Nanobody variants against a Bacillota multidrug transporter

A phenylalanine at the end of the target's last helix lay at the heart of this site, where the starting nanobody met it with CDR1, CDR3 and the framework. The target was a multidrug transporter from Bacillota, or possibly one domain of it. All structures and binding outcomes here were computed, and none was checked by experiment.

Target sequence: MQERGFTEKDWKLFRSKIADWQETYMDRLNKEYIELLSGEENPSDKFWSLEERIKKDKKKTGVRAEMSRSNLIYNIISLMNEGAICFEDLEEFSDQLKETVRLFIGR

Starting nanobody: QWQLVESGGGLVQAGGSLRLSCTASGFTLGDRLVGWYRQTAGNEREWVAFIISDGDSGYADSVKGRFTISRDNAKNTVYLQMNSLKPEDTAVYYCAALAPDSFDVSWGQGTPVTVSS

Computed backbone of the complex, before any changes:
């Protein structure tokens, strides 16, 4: 029976963690932007590189996630792929969810 | 009845290219999370690439820059374009698909790829 989502515990965990994961990830992005702007490149090159980075990064799940139960696995896979979370961040999640993530991310 | 069928494998020389296909029958791949994997004799199955429902993709470090995963919904098919092939890419290649609202995984039976030096 799949209609209520896969495990309510996993969904509740995701909801409880996603904001902190995104804040941590965006803190790292902000540091990367500061480093980019602090480089020795021409000011105009830095400006346009930053604009391009933000345009790309704001599409990432670590910045903006769709909050639905059916996207739980997709959101976790995307966060892993983006480097916003690692397998240790999934420790409290069900074994079933962790096995599925390992299958598709492969590590 | 649902099935995934891989095709496009074969023998190729190092530096060459192959395109693998993962075609579904009995169900629609369109929105599913799909992955490619490979396995050599005596070793565990290794993840290669994935594509998610919105077209974002990820790759294993060993294939990044050489392999490209893509989707053609009109043909109900996900492709793995393999360029600059190396002998270490020799394996049986498998695809798998995840249902959008469950942990069910559908696997193909594999397509062998041999890269000669």
């Amino acid at each position: 029976m799949q209609e209520r989502g896969f495990t309510e515990k996993d969904w509740k965990l995701f909801r409880s963690k996603i904001a902190d994961w995104q804040e941590t990830y965006m803190d790292r992005l902000n540091k990367e932007y500061i480093e980019l702007l602090s480089g020795e490149e021409n000011p105009s090159d830095k400006f346009w590189s930053l604009e391009e980075r933000i345009k790309k990064d704001k599409k990432k799940t670590g910045v903006r996630a769709e909050m639905s139960r059916s996207n739980l696995i997709y959101n976790i896979i995307s966060l892993m792929n983006e480097g916003a979370i690692c397998f240790e961040d999934l420790e409290e999640f069900s074994d079933q969810l962790k096995e599925t993530v390992r299958l598709f991310i492969g590590r | 009845q649902w099935q995934l069928v891989e095709s496009g494998g074969g023998l190729v020389q190092a530096g060459g290219s192959l395109r693998l296909s993962c075609t579904a029958s009995g169900f629609t791949l369109g929105d599913r999370l799909v992955g490619w994997y490979r396995q050599t004799a005596g070793n565990e199955r290794e993840w290669v690439a994935f594509i998610i429902s919105d077209g974002d993709s990820g790759y294993a470090d060993s294939v990044k820059g050489r392999f490209t995963i893509s989707r053609d919904n009109a043909k109900n098919t996900v492709y793995l374009q393999m360029n600059s092939l190396k002998p270490e890419d020799t394996a049986v290649y498998y695809c798998a698909a995840l249902a959008p609202d469950s942990f069910d995984v559908s696997w193909g039976q594999g397509t062998p790829v041999t890269v000669s030096s």

Residues are numbered sequentially along each chain, without an antibody scheme. At the start, binder Leu33, Trp47 and Leu98 surrounded that phenylalanine, Phe104, while binder Tyr37, Val105 and Trp107 covered the target's adjacent Leu103. CDR2 reached target Ile77 and Asn81, and binder Phe103 lay among target Phe6, Ile73, Gln96 and Leu97. Each candidate was made from the best design so far, called the baseline, and compared with it.

1. For the F50M+I52L+F103L variant, predicted affinity rose relative to the start. In CDR3, binder Leu103 kept the phenylalanine's partners, added target Gly5 and Thr100, and formed a main-chain hydrogen bond with Arg4. In CDR2, Leu52 settled against target Ser78, while Met50 kept Asn81 but gave up Ile77 and Ile105. Binder Trp47 also lost Ile105, and Ser57 its bond to Asn81. The smaller leucine may have let CDR3 sit closer, though no mutation could be credited alone. All three were carried forward.

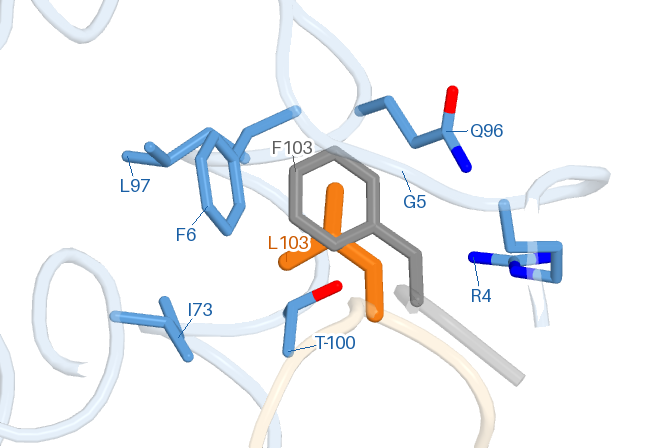
F103L with target Arg4, Gly5, Phe6, Ile73 and Thr100, showing the old side chain in gray, the new one in orange and target residues in blue. These views use one predicted model apiece and draw its polar contacts as dashes; a bond that most other predictions lack is treated as absent in the text.

2. Predicted affinity for the target improved after L33I. Like the leucine before it, this CDR1 isoleucine touched target Tyr74, Ile77 and Phe104 and hydrogen-bonded to Tyr74 through its backbone. Nearby, binder Met50 gained contact with Phe104. With the partners of position 33 unchanged, the benefit probably came from how the β-branched side chain fitted this hydrophobic patch. This candidate became the baseline.

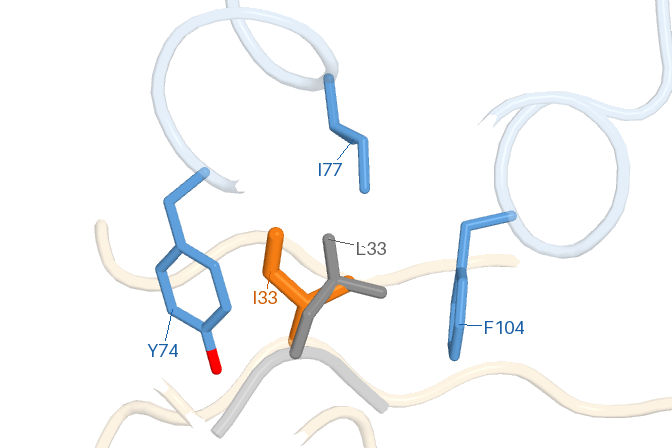
L33I beside target Tyr74, Ile77 and Phe104.

3. Modelled binding under I33W was severely impaired. The nanobody could not be placed reliably on the target, so there were no new contacts to read. Ile33 had sat against target Tyr74, Ile77 and Phe104, and a two-ring indole was plausibly too large for that space. The baseline kept Ile33.

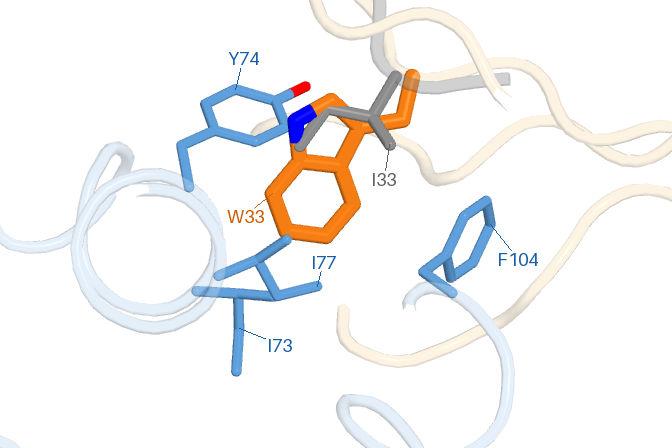
I33W with target Ile73, Tyr74, Ile77 and Phe104.

4. Essentially unaltered binding was computed for I33F+M50F+A99D. Binder Phe33 added target Ile73, Phe50 regained Ile77 and Ile105, and Asp99 in CDR3 only grazed Gln2. Hydrogen bonds appeared from binder Tyr37 to the Phe104 backbone and from binder Asp54 to Tyr74. However, binder Trp47, Leu98 and Asp101 lost their packing against Phe104, Ile73 and Ser70, respectively. Gains and losses may have cancelled, and the mutations were not kept.

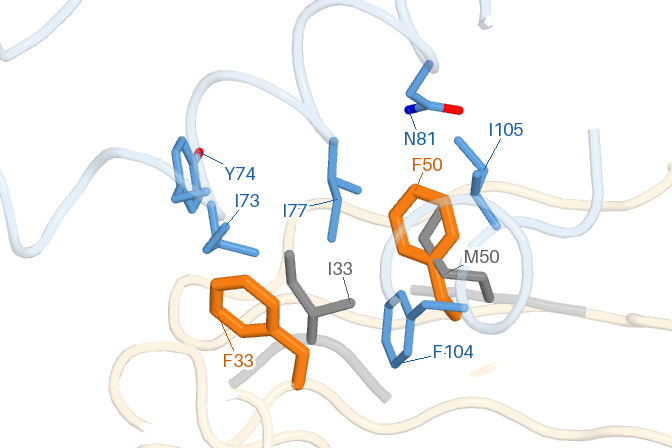
I33F and M50F with target Ile73, Tyr74, Ile77, Asn81, Phe104 and Ile105.

5. The next candidate, V105W, was predicted to be a far looser binder than the baseline. Val105 in CDR3 had rested against target Leu103 and Phe104, and the variant gave no trustworthy complex. Binder Tyr37 and Trp107 already bordered the same target leucine, so there was probably little room for another large ring. Valine stayed.

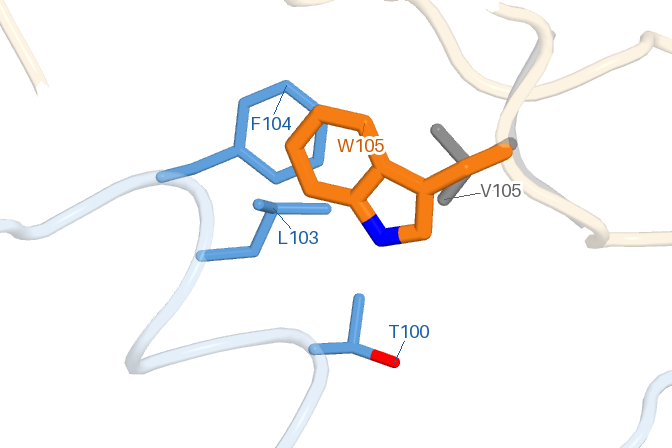
V105W laid onto the earlier design's pose, with target Thr100, Leu103 and Phe104.

6. The R32W mutant was expected to bind much as the baseline did. Arg32 in CDR1 had only brushed target Tyr74, and tryptophan found no lasting contact. The main-chain bond from binder Leu103 to target Arg4 disappeared without evident cost. Position 32 seemed peripheral enough to exchange charge for bulk with little effect. The baseline was unchanged.

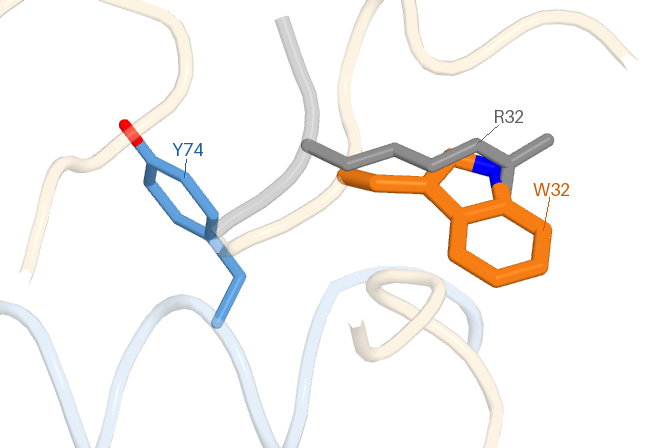
R32W with target Tyr74.

7. For the R32S+I33M+A96Y variant, computed affinity fell steeply. Binder Ser32 made no stable contact, and Met33 kept the isoleucine's neighbors but not its backbone bond to target Tyr74. At the base of CDR3, where alanine had scarcely reached Phe104, Tyr96 pressed against target Leu103 and Phe104 and bonded to the former's backbone. Binder Tyr37 lost its hold on that leucine, and Trp47 its bond to Phe104. The new tyrosine may have displaced these framework contacts, though its effect was not isolated. The candidate was dropped.

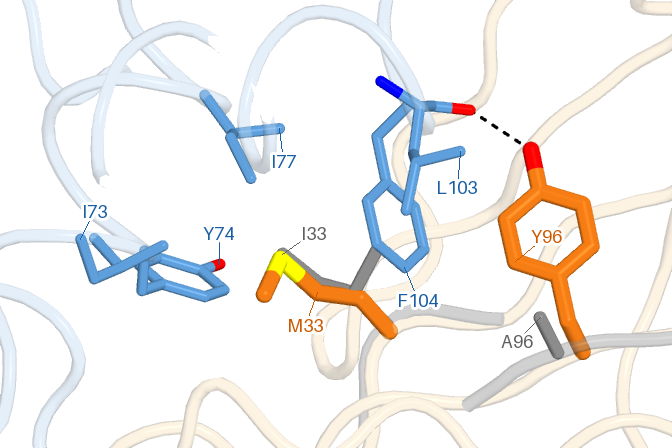
I33M and A96Y with target Ile73, Tyr74, Ile77, Leu103 and Phe104.

8. Predicted affinity after S53V+L98N+L103K was greatly reduced, and no dependable binding mode emerged. Ser53 in CDR2 had been marginal, but binder Leu98 had covered target Ile73, Tyr74, Thr100 and Phe104, and binder Leu103 had nestled by Phe6, Ile73 and Leu97. Burying an amide and a charge against these largely nonpolar surfaces was the likeliest cost, since both groups must shed water to get there. None of the mutations was retained.

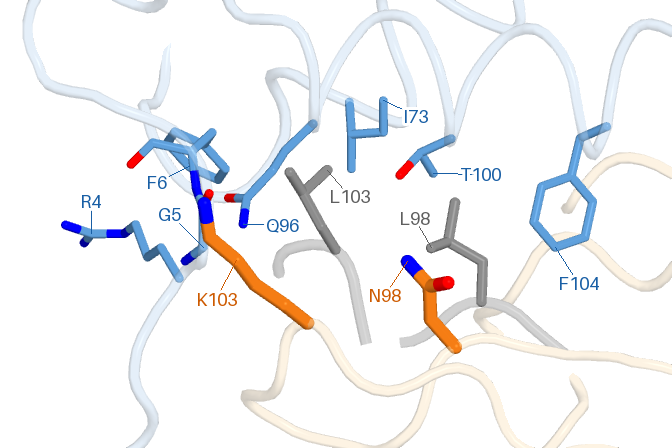
L103K and L98N laid onto the earlier design's pose, with target Phe6, Ile73, Gln96, Thr100 and Phe104.

9. Under D31G+L52G+P100S, modelled binding was badly impaired, and the nanobody's placement became uncertain. Binder Leu52 had lain against target Ser78 and Asn81, and Pro100 against Tyr74, which Asp31 had only skimmed. Adding glycines and removing a proline could have both stripped away packing and loosened all three CDRs, but the share of each mutation was unknown. The baseline stood.

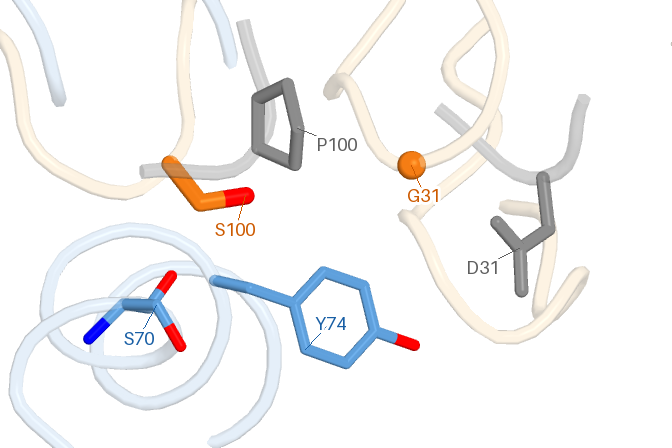
P100S and D31G with target Ser70 and Tyr74.

10. Much weaker binding was computed for M50W, with no credible complex to inspect. Met50 in CDR2 had contacted target Asn81 and Phe104. Phenylalanine had been accommodated here in the start and in candidate 4, so the trouble was more probably the size and shape of the indole than aromatic character. Methionine was kept.

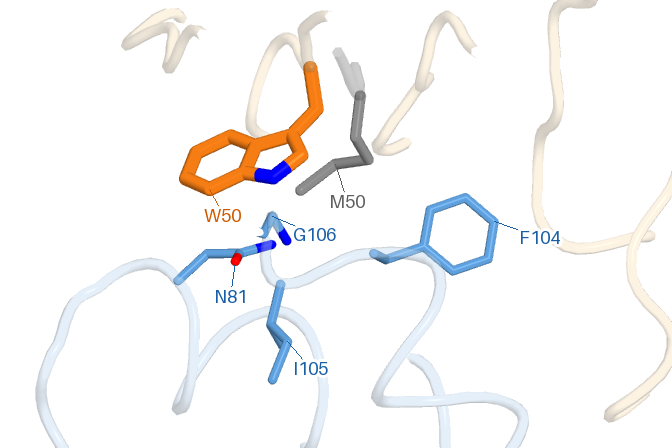
M50W with target Asn81, Phe104, Ile105 and Gly106.

11. With L98F, the nanobody was predicted to be a much looser binder than the baseline, and its position on the target was unresolved. Leu98 had fitted among target Ile73, Tyr74, Thr100 and Phe104 while its backbone bonded to Tyr74. Phenylalanine preserved the hydrophobicity, which suggested that this central position was selective for shape and could not take a broad, flat ring. Leucine remained.

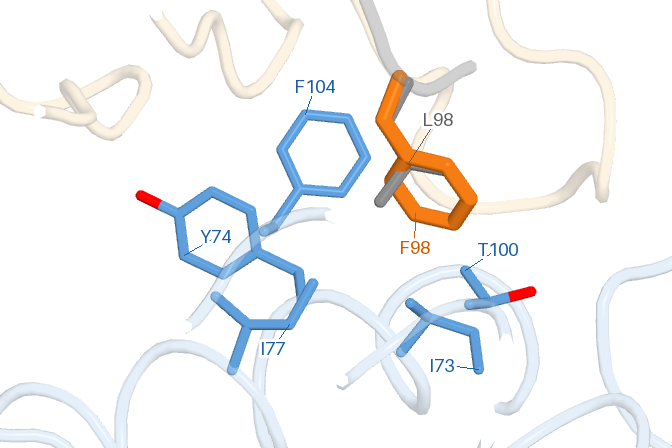
L98F with target Ile73, Tyr74, Ile77, Thr100 and Phe104.

12. The V34K+L52Y+S53I mutant was expected to bind far less avidly than the baseline. Binder Tyr52 kept target Asn81, left Ser78 and hydrogen-bonded to the Gly106 backbone, while Ile53 leaned on Tyr74. Lys34 in CDR1 made no persistent contact, where valine had grazed Phe104. Meanwhile binder Trp47 lost both its bond and its packing with Phe104, and Met50 lost Asn81. The new CDR2 contacts apparently did not repay those losses, and the candidate was set aside.

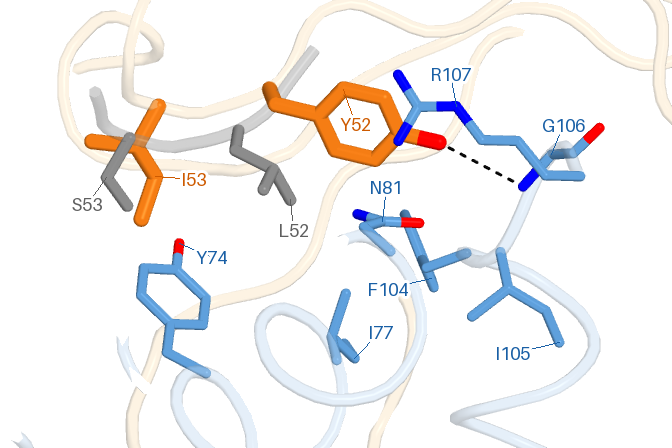
L52Y and S53I with target Tyr74, Ile77, Asn81, Phe104 and Gly106.

13. For the M50Q+D101N+L103Q variant, predicted affinity fell far below the baseline. Binder Gln103 left target Phe6, Gln96 and Leu97 and bonded instead to the backbone of Arg69, Ser70, Ile73 and Tyr74. Gln50 traded its packing for a bond to the Phe104 backbone, and Asn101 touched Ser70 only lightly. Binder Trp47 lost Phe104, and Leu98 lost Thr100. The added hydrogen bonds seemed a poor substitute for hydrophobic burial. Nothing was carried forward.

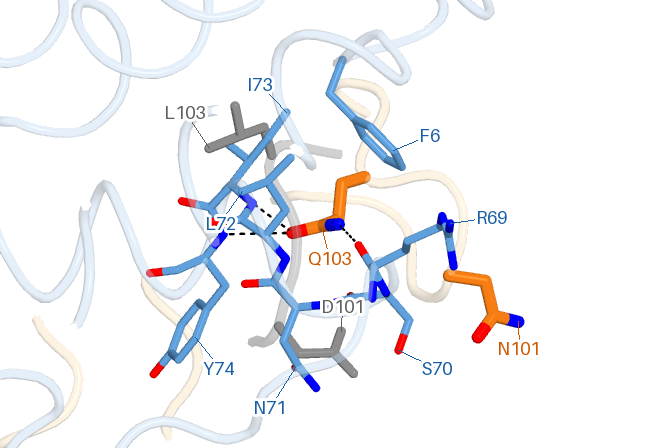
L103Q and D101N with target Phe6, Arg69, Ser70, Ile73 and Tyr74, the old binder laid onto the new pose.

14. Computed affinity after S57L+P100W+S102Q was sharply reduced. In CDR3, Trp100 lay against target Ser70 rather than the proline's partner Tyr74, and Gln102 lost the serine's faint contacts. Binder Asp101 came away from Ser70, and binder Leu103 from Phe6. Leu57 in CDR2 gained a backbone bond to target Asn81, and Trp47 shifted its packing from Phe104 to Ile105. The bulkier residues may have rearranged CDR3, though none was tested alone. The baseline was retained.

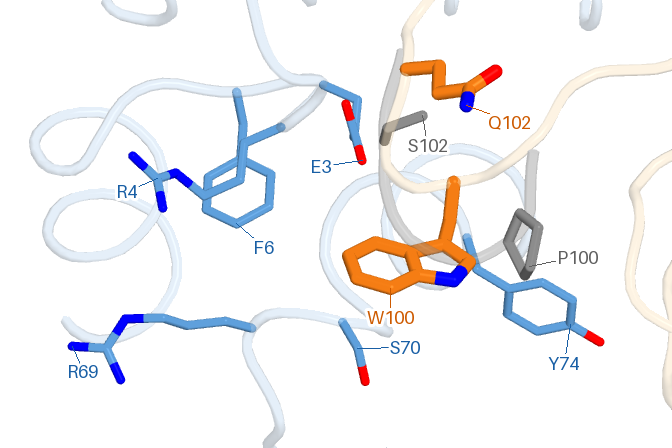
P100W and S102Q with target Arg4, Phe6, Arg69, Ser70 and Tyr74.

15. Modelled binding under D101I was improved. The CDR3 aspartate had rested on target Ser70, and isoleucine kept that contact while adding Arg4. The backbones of binder Ile101 and Ser102 both hydrogen-bonded to that of target Gly5. In exchange, binder Leu103 gave up its bond to Arg4 and its contacts with Leu97 and Thr100. A nonpolar, β-branched residue may have helped the loop lie along the target's N-terminal segment. This candidate became the baseline.

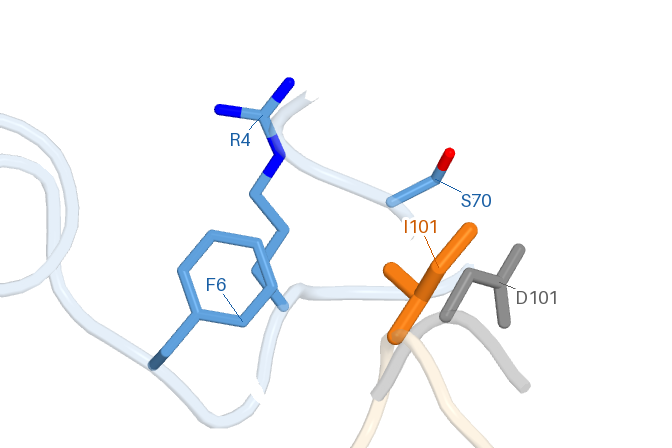
D101I with target Arg4, Phe6 and Ser70.

16. Weaker binding was computed for S102D. Binder Ser102 had hydrogen-bonded to target Gln2 and paired with the Gly5 backbone, whereas aspartate merely brushed Arg4, Gly5 and Ile73. Neighboring Ile101 also lost its Arg4 contact and Gly5 bond. No salt bridge to Arg4 appeared, and the larger, charged side chain probably disturbed the backbone pairing. Serine was kept.

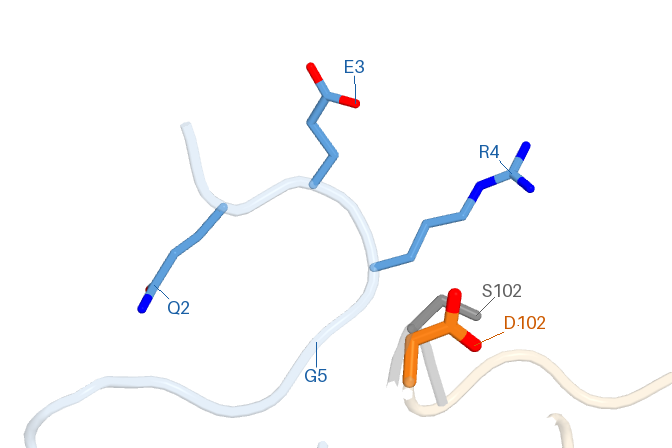
S102D with target Gln2, Glu3, Arg4 and Gly5.

The best design overall was candidate 15, which carried L33I+F50M+I52L+D101I+F103L. It was predicted to bind far better than the start, and its interface was modelled with confidence.

Final nanobody: QWQLVESGGGLVQAGGSLRLSCTASGFTLGDRIVGWYRQTAGNEREWVAMILSDGDSGYADSVKGRFTISRDNAKNTVYLQMNSLKPEDTAVYYCAALAPISLDVSWGQGTPVTVSS

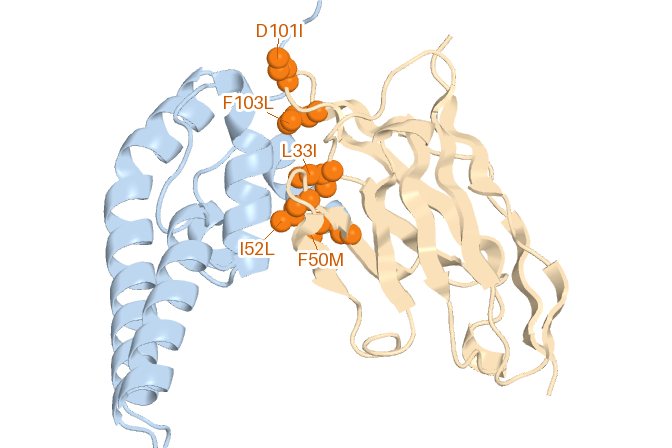
The whole final complex, with the target in pale blue, the binder in pale orange and the side chains that differ from the start as orange spheres.

The predictions favored medium-sized hydrophobic side chains over target Ile73, Tyr74, Ile77 and Phe104, with binder Ile33 and Leu98 at the center and Met50 and Leu52 extending toward Ser78 and Asn81. Framework Tyr37 and Trp47 hydrogen-bonded to the backbone of target Leu103 and Phe104, flanked by Trp107 and a compact Val105. At the target's N-terminal loop, the preferred binder residues were a nonpolar Ile101 and a small, polar Ser102, both paired with the Gly5 backbone, followed by a leucine against Phe6 and Ile73.

The predictions disfavored tryptophan at binder positions 33, 50 and 105, phenylalanine at 98 and aspartate at 102. They also went against combinations that put polar residues at 98 or 103, replaced Pro100, or broke the bond from Trp47 to target Phe104, even where new hydrogen bonds formed elsewhere.